Mutating a minibinder against a Leucobacter carboxymuconolactone decarboxylase

The target was carboxymuconolactone decarboxylase from Leucobacter, possibly a single domain of it.

Target sequence: MARVPILTVDTATPATQSTLTKIEKAVGGMIPSMFAAVANSPAALQSMWGSFGAFSTGALGAALTEQIAVAVADTNDCRYCLAAHTALGTQAGLSAAELATAQQGHSDDPSIDALLQFAHSLVQQRGEVAESEIVKLRELGWTDSQIVETIAQVGLNLFTNYINIALDVPVDFPEVPFQR

Starting binder: NDDDLDAERAWYLKFAFIAFLFQLKTFPKDGPKYKKAESIYEDFLKKMKGAKDAEEMEKIHDALLDAFKALR

In silico complex, binder last:
Amino acid sequence: MARVPILTVDTATPATQSTLTKIEKAVGGMIPSMFAAVANSPAALQSMWGSFGAFSTGALGAALTEQIAVAVADTNDCRYCLAAHTALGTQAGLSAAELATAQQGHSDDPSIDALLQFAHSLVQQRGEVAESEIVKLRELGWTDSQIVETIAQVGLNLFTNYINIALDVPVDFPEVPFQR
Amino acid sequence: NDDDLDAERAWYLKFAFIAFLFQLKTFPKDGPKYKKAESIYEDFLKKMKGAKDAEEMEKIHDALLDAFKALR
């Protein structure tokens, strides 16, 4: 049972009703439990939803974004986020094997492998990475924009992971085992 | 431009997929409503692939959501 109220459009304050209505319409009349829990803070909801919107036109694309998301979720033991991003990764064209490999911070593509290992290091070392890791990413052809967005995606996934874990948000996507 | 259109298509595809998963949770697996939800989603995918601008994408997405609502 969640540790805060799971809000609906009708139970939310006016400050969040507009954003929740947009989410509800996008998802076909339901609100994912994560957003419903976050809606207890208008600022947190706007920040989380706005971040998903901003990154939708970013430099990484859907498939890579979901690989980063499952890598972070597995590292932090977030059942909700792993379930959601595995479902979204499948929709983005990733195979079950690719998603399971991404959970471990790896890919069969050497450039993606380096980026996922970088994301894993950010989580494990709380942002502290060596300059050589940035240089390696550039040598593999990752742009500054892609590197910055990867860091930002790790931060967004920590935000969603912490919400779902700390508030015991019910998992409303098909569950997936961790690949530790 | 084409990159902006592709990003907008990806946005609709993501949320339509979430809507589809939530419809499937509502119905007995492989029952008539479950299969109808699958058919509605497959029709959406075909139409969205061919959508030429943002207005068409929004209409296709709205039609999906209306069809799911009517199914329930």
């Amino acid at each position: 049972m969640a540790r805060v109220p799971i809000l609906t459009v009708d139970t939310a304050t006016p400050a969040t009703q507009s954003t929740l209505t947009k989410i509800e319409k996008a998802v076909g009349g339901m609100i994912p439990s994560m957003f419903a829990a976050v809606a207890n803070s208008p600022a947190a909801l706007q920040s989380m939803w706005g971040s998903f919107g901003a990154f939708s036109t970013g430099a990484l694309g859907a498939a890579l974004t979901e690989q980063i998301a499952v890598a972070v979720a597995d590292t932090n033991d977030c059942r909700y986020c792993l379930a959601a991003h595995t479902a979204l990764g499948t929709q983005a064209g990733l195979s079950a094997a690719e998603l399971a490999t991404a959970q471990q911070g790896h890919s069969d593509d050497p450039s993606i492998d380096a980026l996922l290992q970088f994301a894993h290091s950010l989580v494990q070392q709380r942002g502290e990475v060596a300059e050589s890791e940035i240089v390696k990413l550039r040598e593999l052809g990752w742009t500054d924009s892609q590197i910055v967005e990867t860091i930002a995606q790790v931060g967004l996934n920590l935000f969603t992971n912490y919400i779902n874990i700390a508030l015991d948000v019910p998992v409303d996507f098909p569950e997936v085992p961790f690949q530790r | 431009n084409d990159d902006d259109l592709d990003a907008e298509r990806a946005w609709y595809l993501k949320f339509a997929f979430i809507a589809f998963l939530f419809q499937l949770k509502t119905f007995p697996k492989d029952g008539p409503k479950y299969k109808k939800a699958e058919s509605i989603y497959e029709d959406f995918l075909k139409k969205m692939k061919g959508a030429k601008d943002a207005e068409e994408m929004e209409k296709i997405h709205d039609a999906l959501l209306d069809a799911f609502k009517a199914l329930r």

All structures and outcomes here came from computation, and none was measured experimentally.

The first step, Phe17Trp in the binder's first helix, ranked worse than the starting design. Phe17 had rested against the target's Ala87 and Gln91. The tryptophan stayed against Gln91 and traded the packing on Ala87 for a hydrogen bond to its backbone, which apparently did not pay for fitting in a larger ring. The start remained the working design.

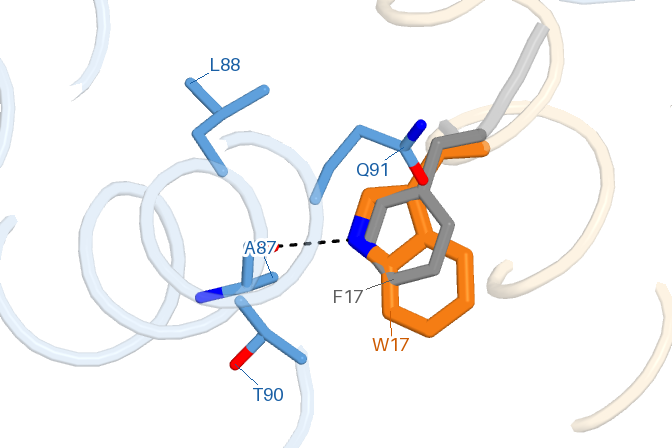
Phe17Trp near target Ala87, Leu88, Thr90 and Gln91, with the old side chain in gray, the new one in orange and target residues in blue. Dashes in these pictures mark polar contacts in a single prediction; only those that persist from model to model count as bonds in the text.

Leu21Ala was strongly disfavored by the calculation. Leu21 only grazed the target's Ala87 and Phe173, yet with alanine the binder could not be placed reliably. Such light contact hardly explained the result, though the leucine may have supported neighboring side chains. It was retained.

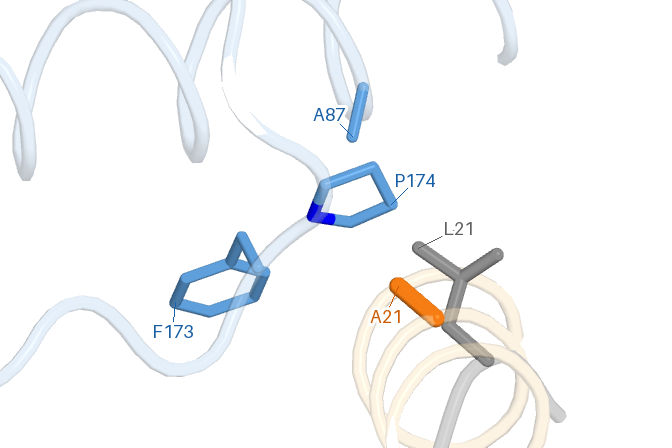
Leu21Ala beside target Ala87, Phe173 and Pro174.

Phe17Tyr + Phe22Trp + Tyr41Gln + Leu65Ala was computed to be unfavorable. Tyr17 kept the phenylalanine's partners. Phe22 had reached the target's Val27, Met30, Pro32, Asp172 and Phe173, but Trp22 met only Met30 and Asp172. In the second helix, Gln41 gave up a faint touch on target Gln91, and in the third, Ala65 kept target Gly28 but lost target Lys25. The thinner packing probably outweighed some small gains nearby, although no one mutation could be blamed. The set was dropped.

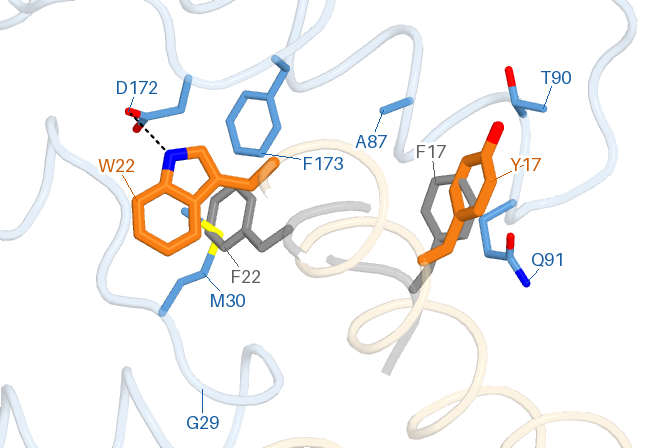
Phe22Trp and Phe17Tyr with target Met30, Ala87, Gln91, Asp172 and Phe173.

Phe15Val left the ranking essentially unchanged. Valine still lay against the target's Ala26 and Val27 but fell short of Trp49, suggesting that the aromatic contact there was dispensable. The working design kept Phe15.

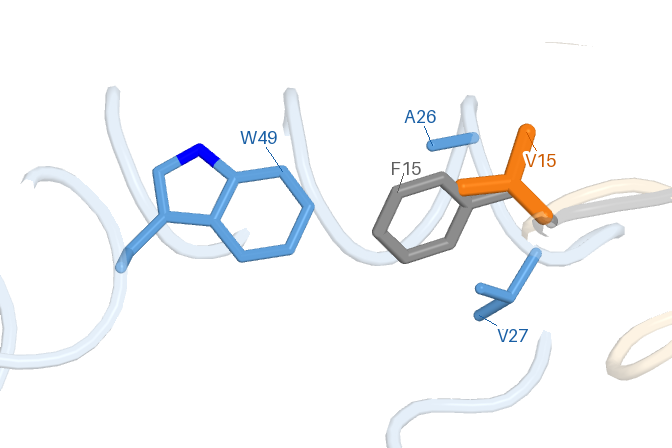
Phe15Val next to target Ala26, Val27 and Trp49.

With Lys25Tyr, the binder was predicted to bind much worse. Its Lys25 had donated a hydrogen bond to the backbone of Asp172, in a target loop, and the tyrosine variant yielded no trustworthy complex. A flexible, positively charged side chain likely suited this acidic spot better than a stiff ring, and the lysine stayed.

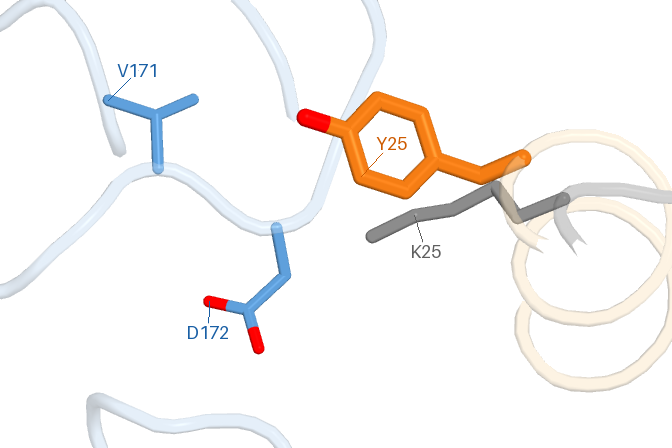
Binder Lys25Tyr near target Val171 and Asp172.

Tyr41Asn ranked worse. The shorter asparagine lost the tyrosine's marginal contact with target Gln91, while a salt bridge appeared between binder Asp62 and target Lys25. These shifts did not readily account for the decline, and the mutation was discarded.

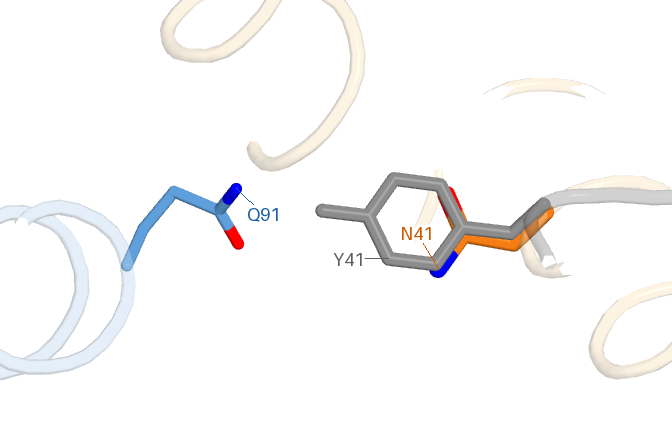
Tyr41Asn with target Gln91.

Phe17Ser was computed to be highly unfavorable. In place of the ring's packing on target Ala87 and Gln91, the model offered no dependable binding arrangement. Serine presumably covered too little of this helical surface, so with tryptophan also disfavored, phenylalanine looked well sized and was kept.

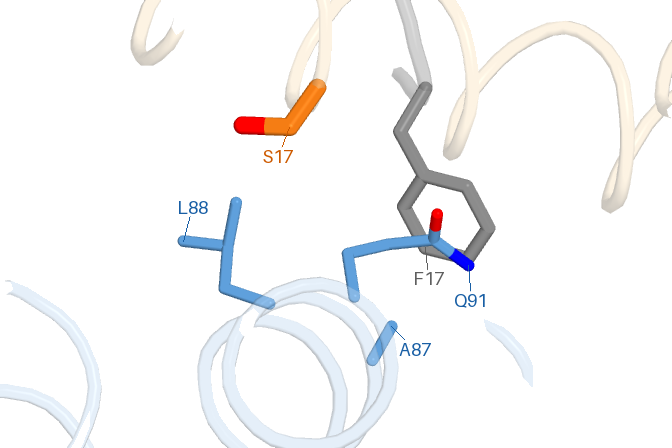
Phe17Ser facing target Ala87, Leu88 and Gln91.

Ala7Gly + Ile18Tyr + Gln23Met + Leu65Ile ranked far worse. On the target, Ala7 had contacted Thr57, Ile18 had sat among Val27, Leu88 and Phe173, Gln23 had brushed Gly28 and Met30, and Leu65 had met Lys25 and Gly28. The variant could not be positioned with confidence. Crowding a tyrosine into the hydrophobic site of Ile18 was one plausible cause, but it was never tested alone. None of these was kept.

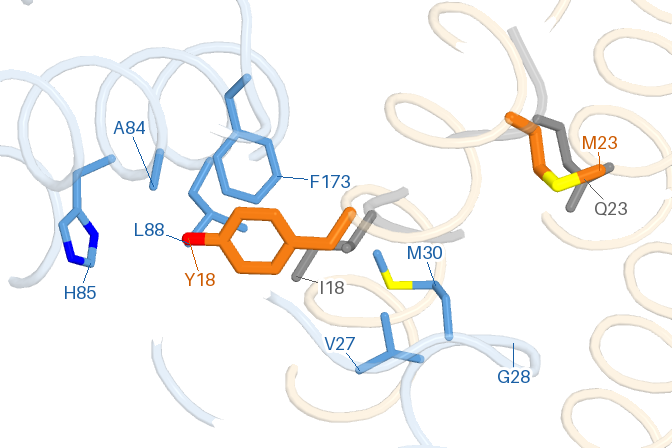
Ile18Tyr and Gln23Met among target Val27, Gly28, Met30, Leu88 and Phe173.

Glu8Val was computed to be roughly neutral. Neither side chain made lasting contact with the target, consistent with a first-helix position outside the interface. The starting sequence was still the working design.

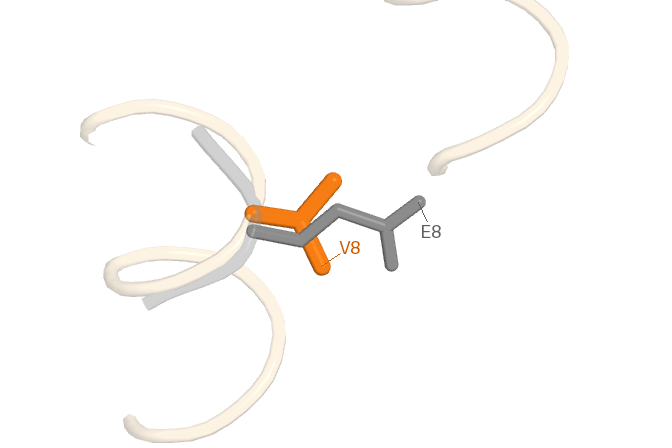
Glu8Val, with no target residue near enough to be drawn.

Phe15Leu was favored by the calculation. Of the phenylalanine's partners on the target, Ala26, Val27 and Trp49, leucine kept only Ala26. Elsewhere, binder Lys14 formed a salt bridge with target Glu66 and binder Leu21 settled onto target Phe173, while binder Leu65 left target Gly28. Leucine may have let the helix seat better. Smaller size alone could not explain it, since valine had been neutral, but leucine is also the better helix former. This became the working design.

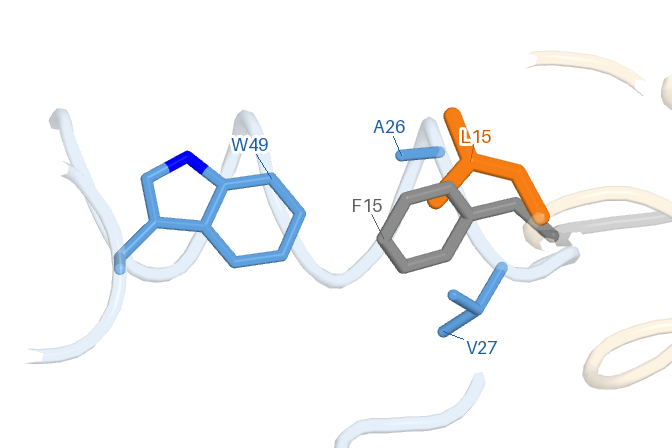
Phe15Leu beside target Ala26, Val27 and Trp49.

Leu65Thr was predicted to bind better than that design. Leu65 had been leaning only on the target's Lys25. Threonine kept this contact, added a hydrogen bond to the same residue's backbone and reached target Gly28. Binder Phe22 regained target Phe173, and salt bridges formed from binder Lys25 to target Asp172 and from binder Asp62 to target Lys25. Where a target helix ends in a glycine-rich loop, backbone carbonyls tend to be exposed, which likely suited a small side chain with a hydroxyl. Thr65 was carried forward.

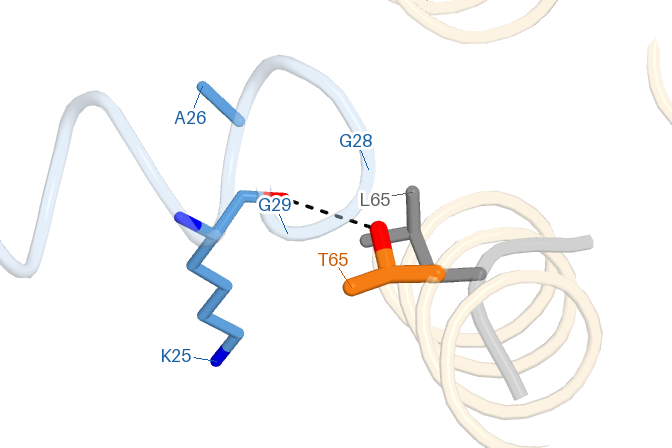
Leu65Thr at target Lys25, Ala26, Gly28 and Gly29.

Phe22Leu + Gln23Asn + Ser39Ala + Lys69Met was computed to be favorable. Leu22 met the same target residues as the ring had in the working design: Met30, Pro32, Asp172 and Phe173. Where Gln23 had only skimmed the target loop, the shorter Asn23 hydrogen-bonded to the Gly28 backbone and pressed against Met30. Position 39, in the second helix, remained off the interface, and Met69 lay on target Gly29 as the lysine had. Binder Lys25 also recovered its backbone hydrogen bond to target Asp172, and binder Phe68 reached target Gly28. The loop seemed more closely held, though this step could not divide the credit. All four mutations entered the working design.

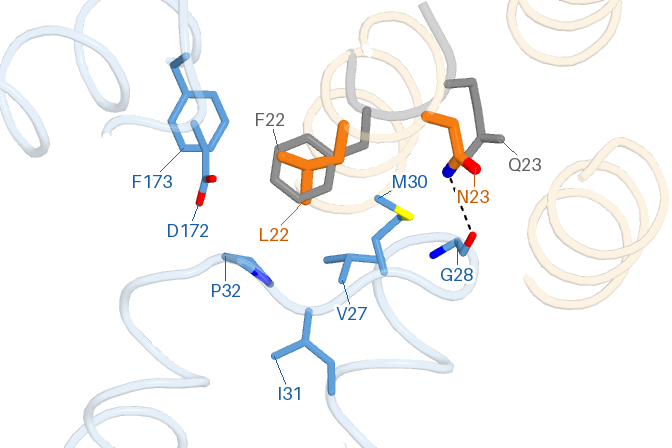
Phe22Leu and Gln23Asn with target Gly28, Met30, Pro32, Asp172 and Phe173.

The reversion Leu22Phe ranked worse. Phenylalanine touched the same target residues as leucine, but binder Leu21 lost target Phe173, and binder Asn23 lost its hold on both Gly28 and Met30 of the target. This isolated a benefit of Leu22 in this background, probably because it filled the site while leaving its neighbors room to approach. Leucine stayed.

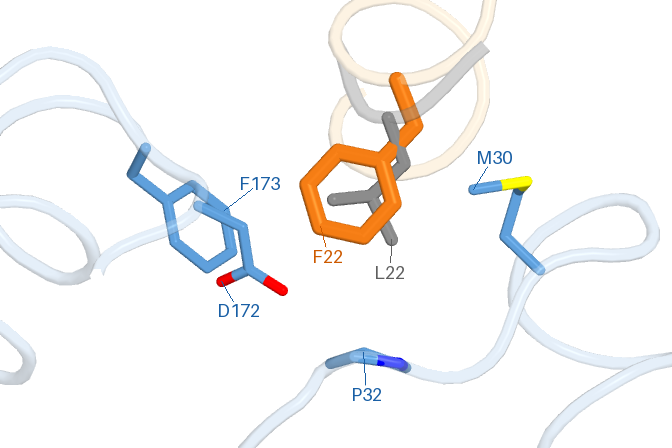
Leu22Phe against target Met30, Pro32, Asp172 and Phe173.

Ala7Gly + Lys14Glu + Phe17Val + Leu22Val was disfavored by the calculation. Gly7 had only a tenuous contact with target Ser56 and Thr57. Glu14 still lay on target Leu88 but replaced the salt bridge to target Glu66 with a pairing of like charges. Val17 lost target Ala87, and Val22 lost target Pro32 and Asp172. Binder Lys25 and Thr65 also lost their hydrogen bonds to the target backbone, while binder Leu13 and Tyr41 picked up target Gln91. Repulsion and reduced packing could both have contributed, and the working design was left as it was.

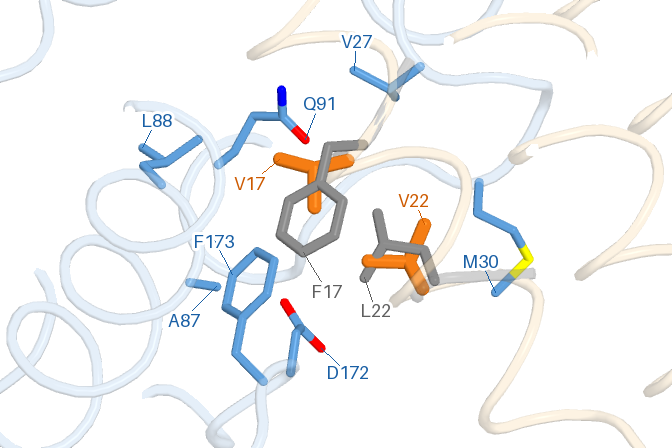
Leu22Val and Phe17Val near target Met30, Ala87, Gln91, Asp172 and Phe173.

Leu15Met + Lys25Ser + Asp62Phe + Arg72Tyr was predicted to bind far worse. Met15 kept the contact with target Ala26, but Ser25 no longer engaged target Asp172, and Phe62 gave up the salt bridge to target Lys25. The binder's C-terminal Arg72 had hydrogen-bonded to the backbone of target Gly28 and Gly29 and lain along Gly29 and Met30, whereas tyrosine merely grazed Met30. The salt bridge from binder Lys14 and the hydrogen bond from binder Asn23 went too, though binder His61 gained a backbone hydrogen bond to target Lys25. Losing so many polar contacts was the likely cause, with individual shares unresolved. The set was rejected.

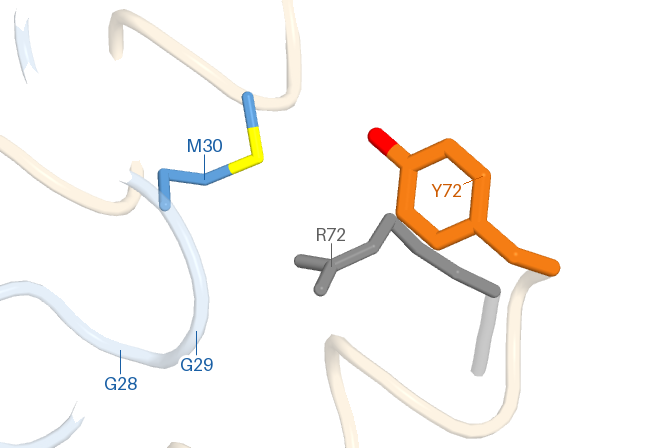
Arg72Tyr beside target Gly28, Gly29 and Met30.

The best design overall therefore carried Phe15Leu + Phe22Leu + Gln23Asn + Ser39Ala + Leu65Thr + Lys69Met. It ranked far better than the start, and its interface was predicted with confidence.

Final binder: NDDDLDAERAWYLKLAFIAFLLNLKTFPKDGPKYKKAEAIYEDFLKKMKGAKDAEEMEKIHDALTDAFMALR

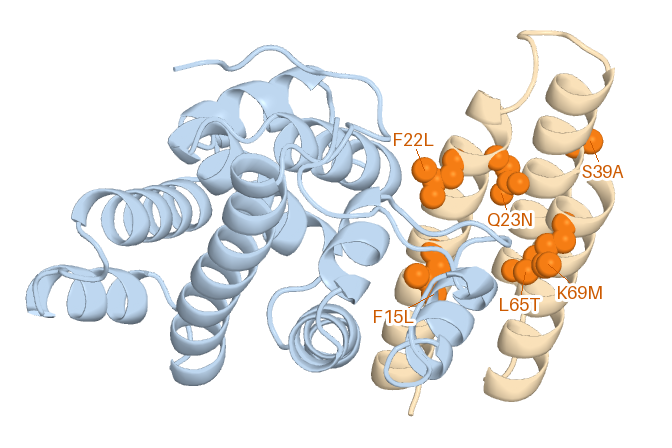
The whole final complex, with the target in pale blue, the binder in pale orange and side chains that differ from the start as orange spheres.

The predictions favored a hydrophobic first-helix face with closely matched side-chain sizes: Phe17 on the target's Ala87 and Gln91, Ile18 among its Val27, Leu88 and Phe173, Leu21 on its Phe173, and Leu22 between its Met30, Pro32 and Phe173. Leucine was also preferred over phenylalanine at binder position 15. Binder Trp11 lay on target Phe52, Gly53 and Ser56 but was never varied.

Around that face, the favored design offered hydrogen bonds to the target backbone from Lys25 to Gly29, through binder Asn23, His61, Thr65 and Arg72. It also paired charges, with binder Lys14, Lys25 and Asp62 facing target Glu66, Asp172 and Lys25 respectively. Of these polar residues, only Thr65 and binder Lys25 were supported by single mutations. The calculations argued against tryptophan or serine at binder position 17, alanine at 21, phenylalanine at 22, tyrosine at 25 and asparagine at 41, and, on the weaker evidence of combined mutations, against reversing or removing the paired charges.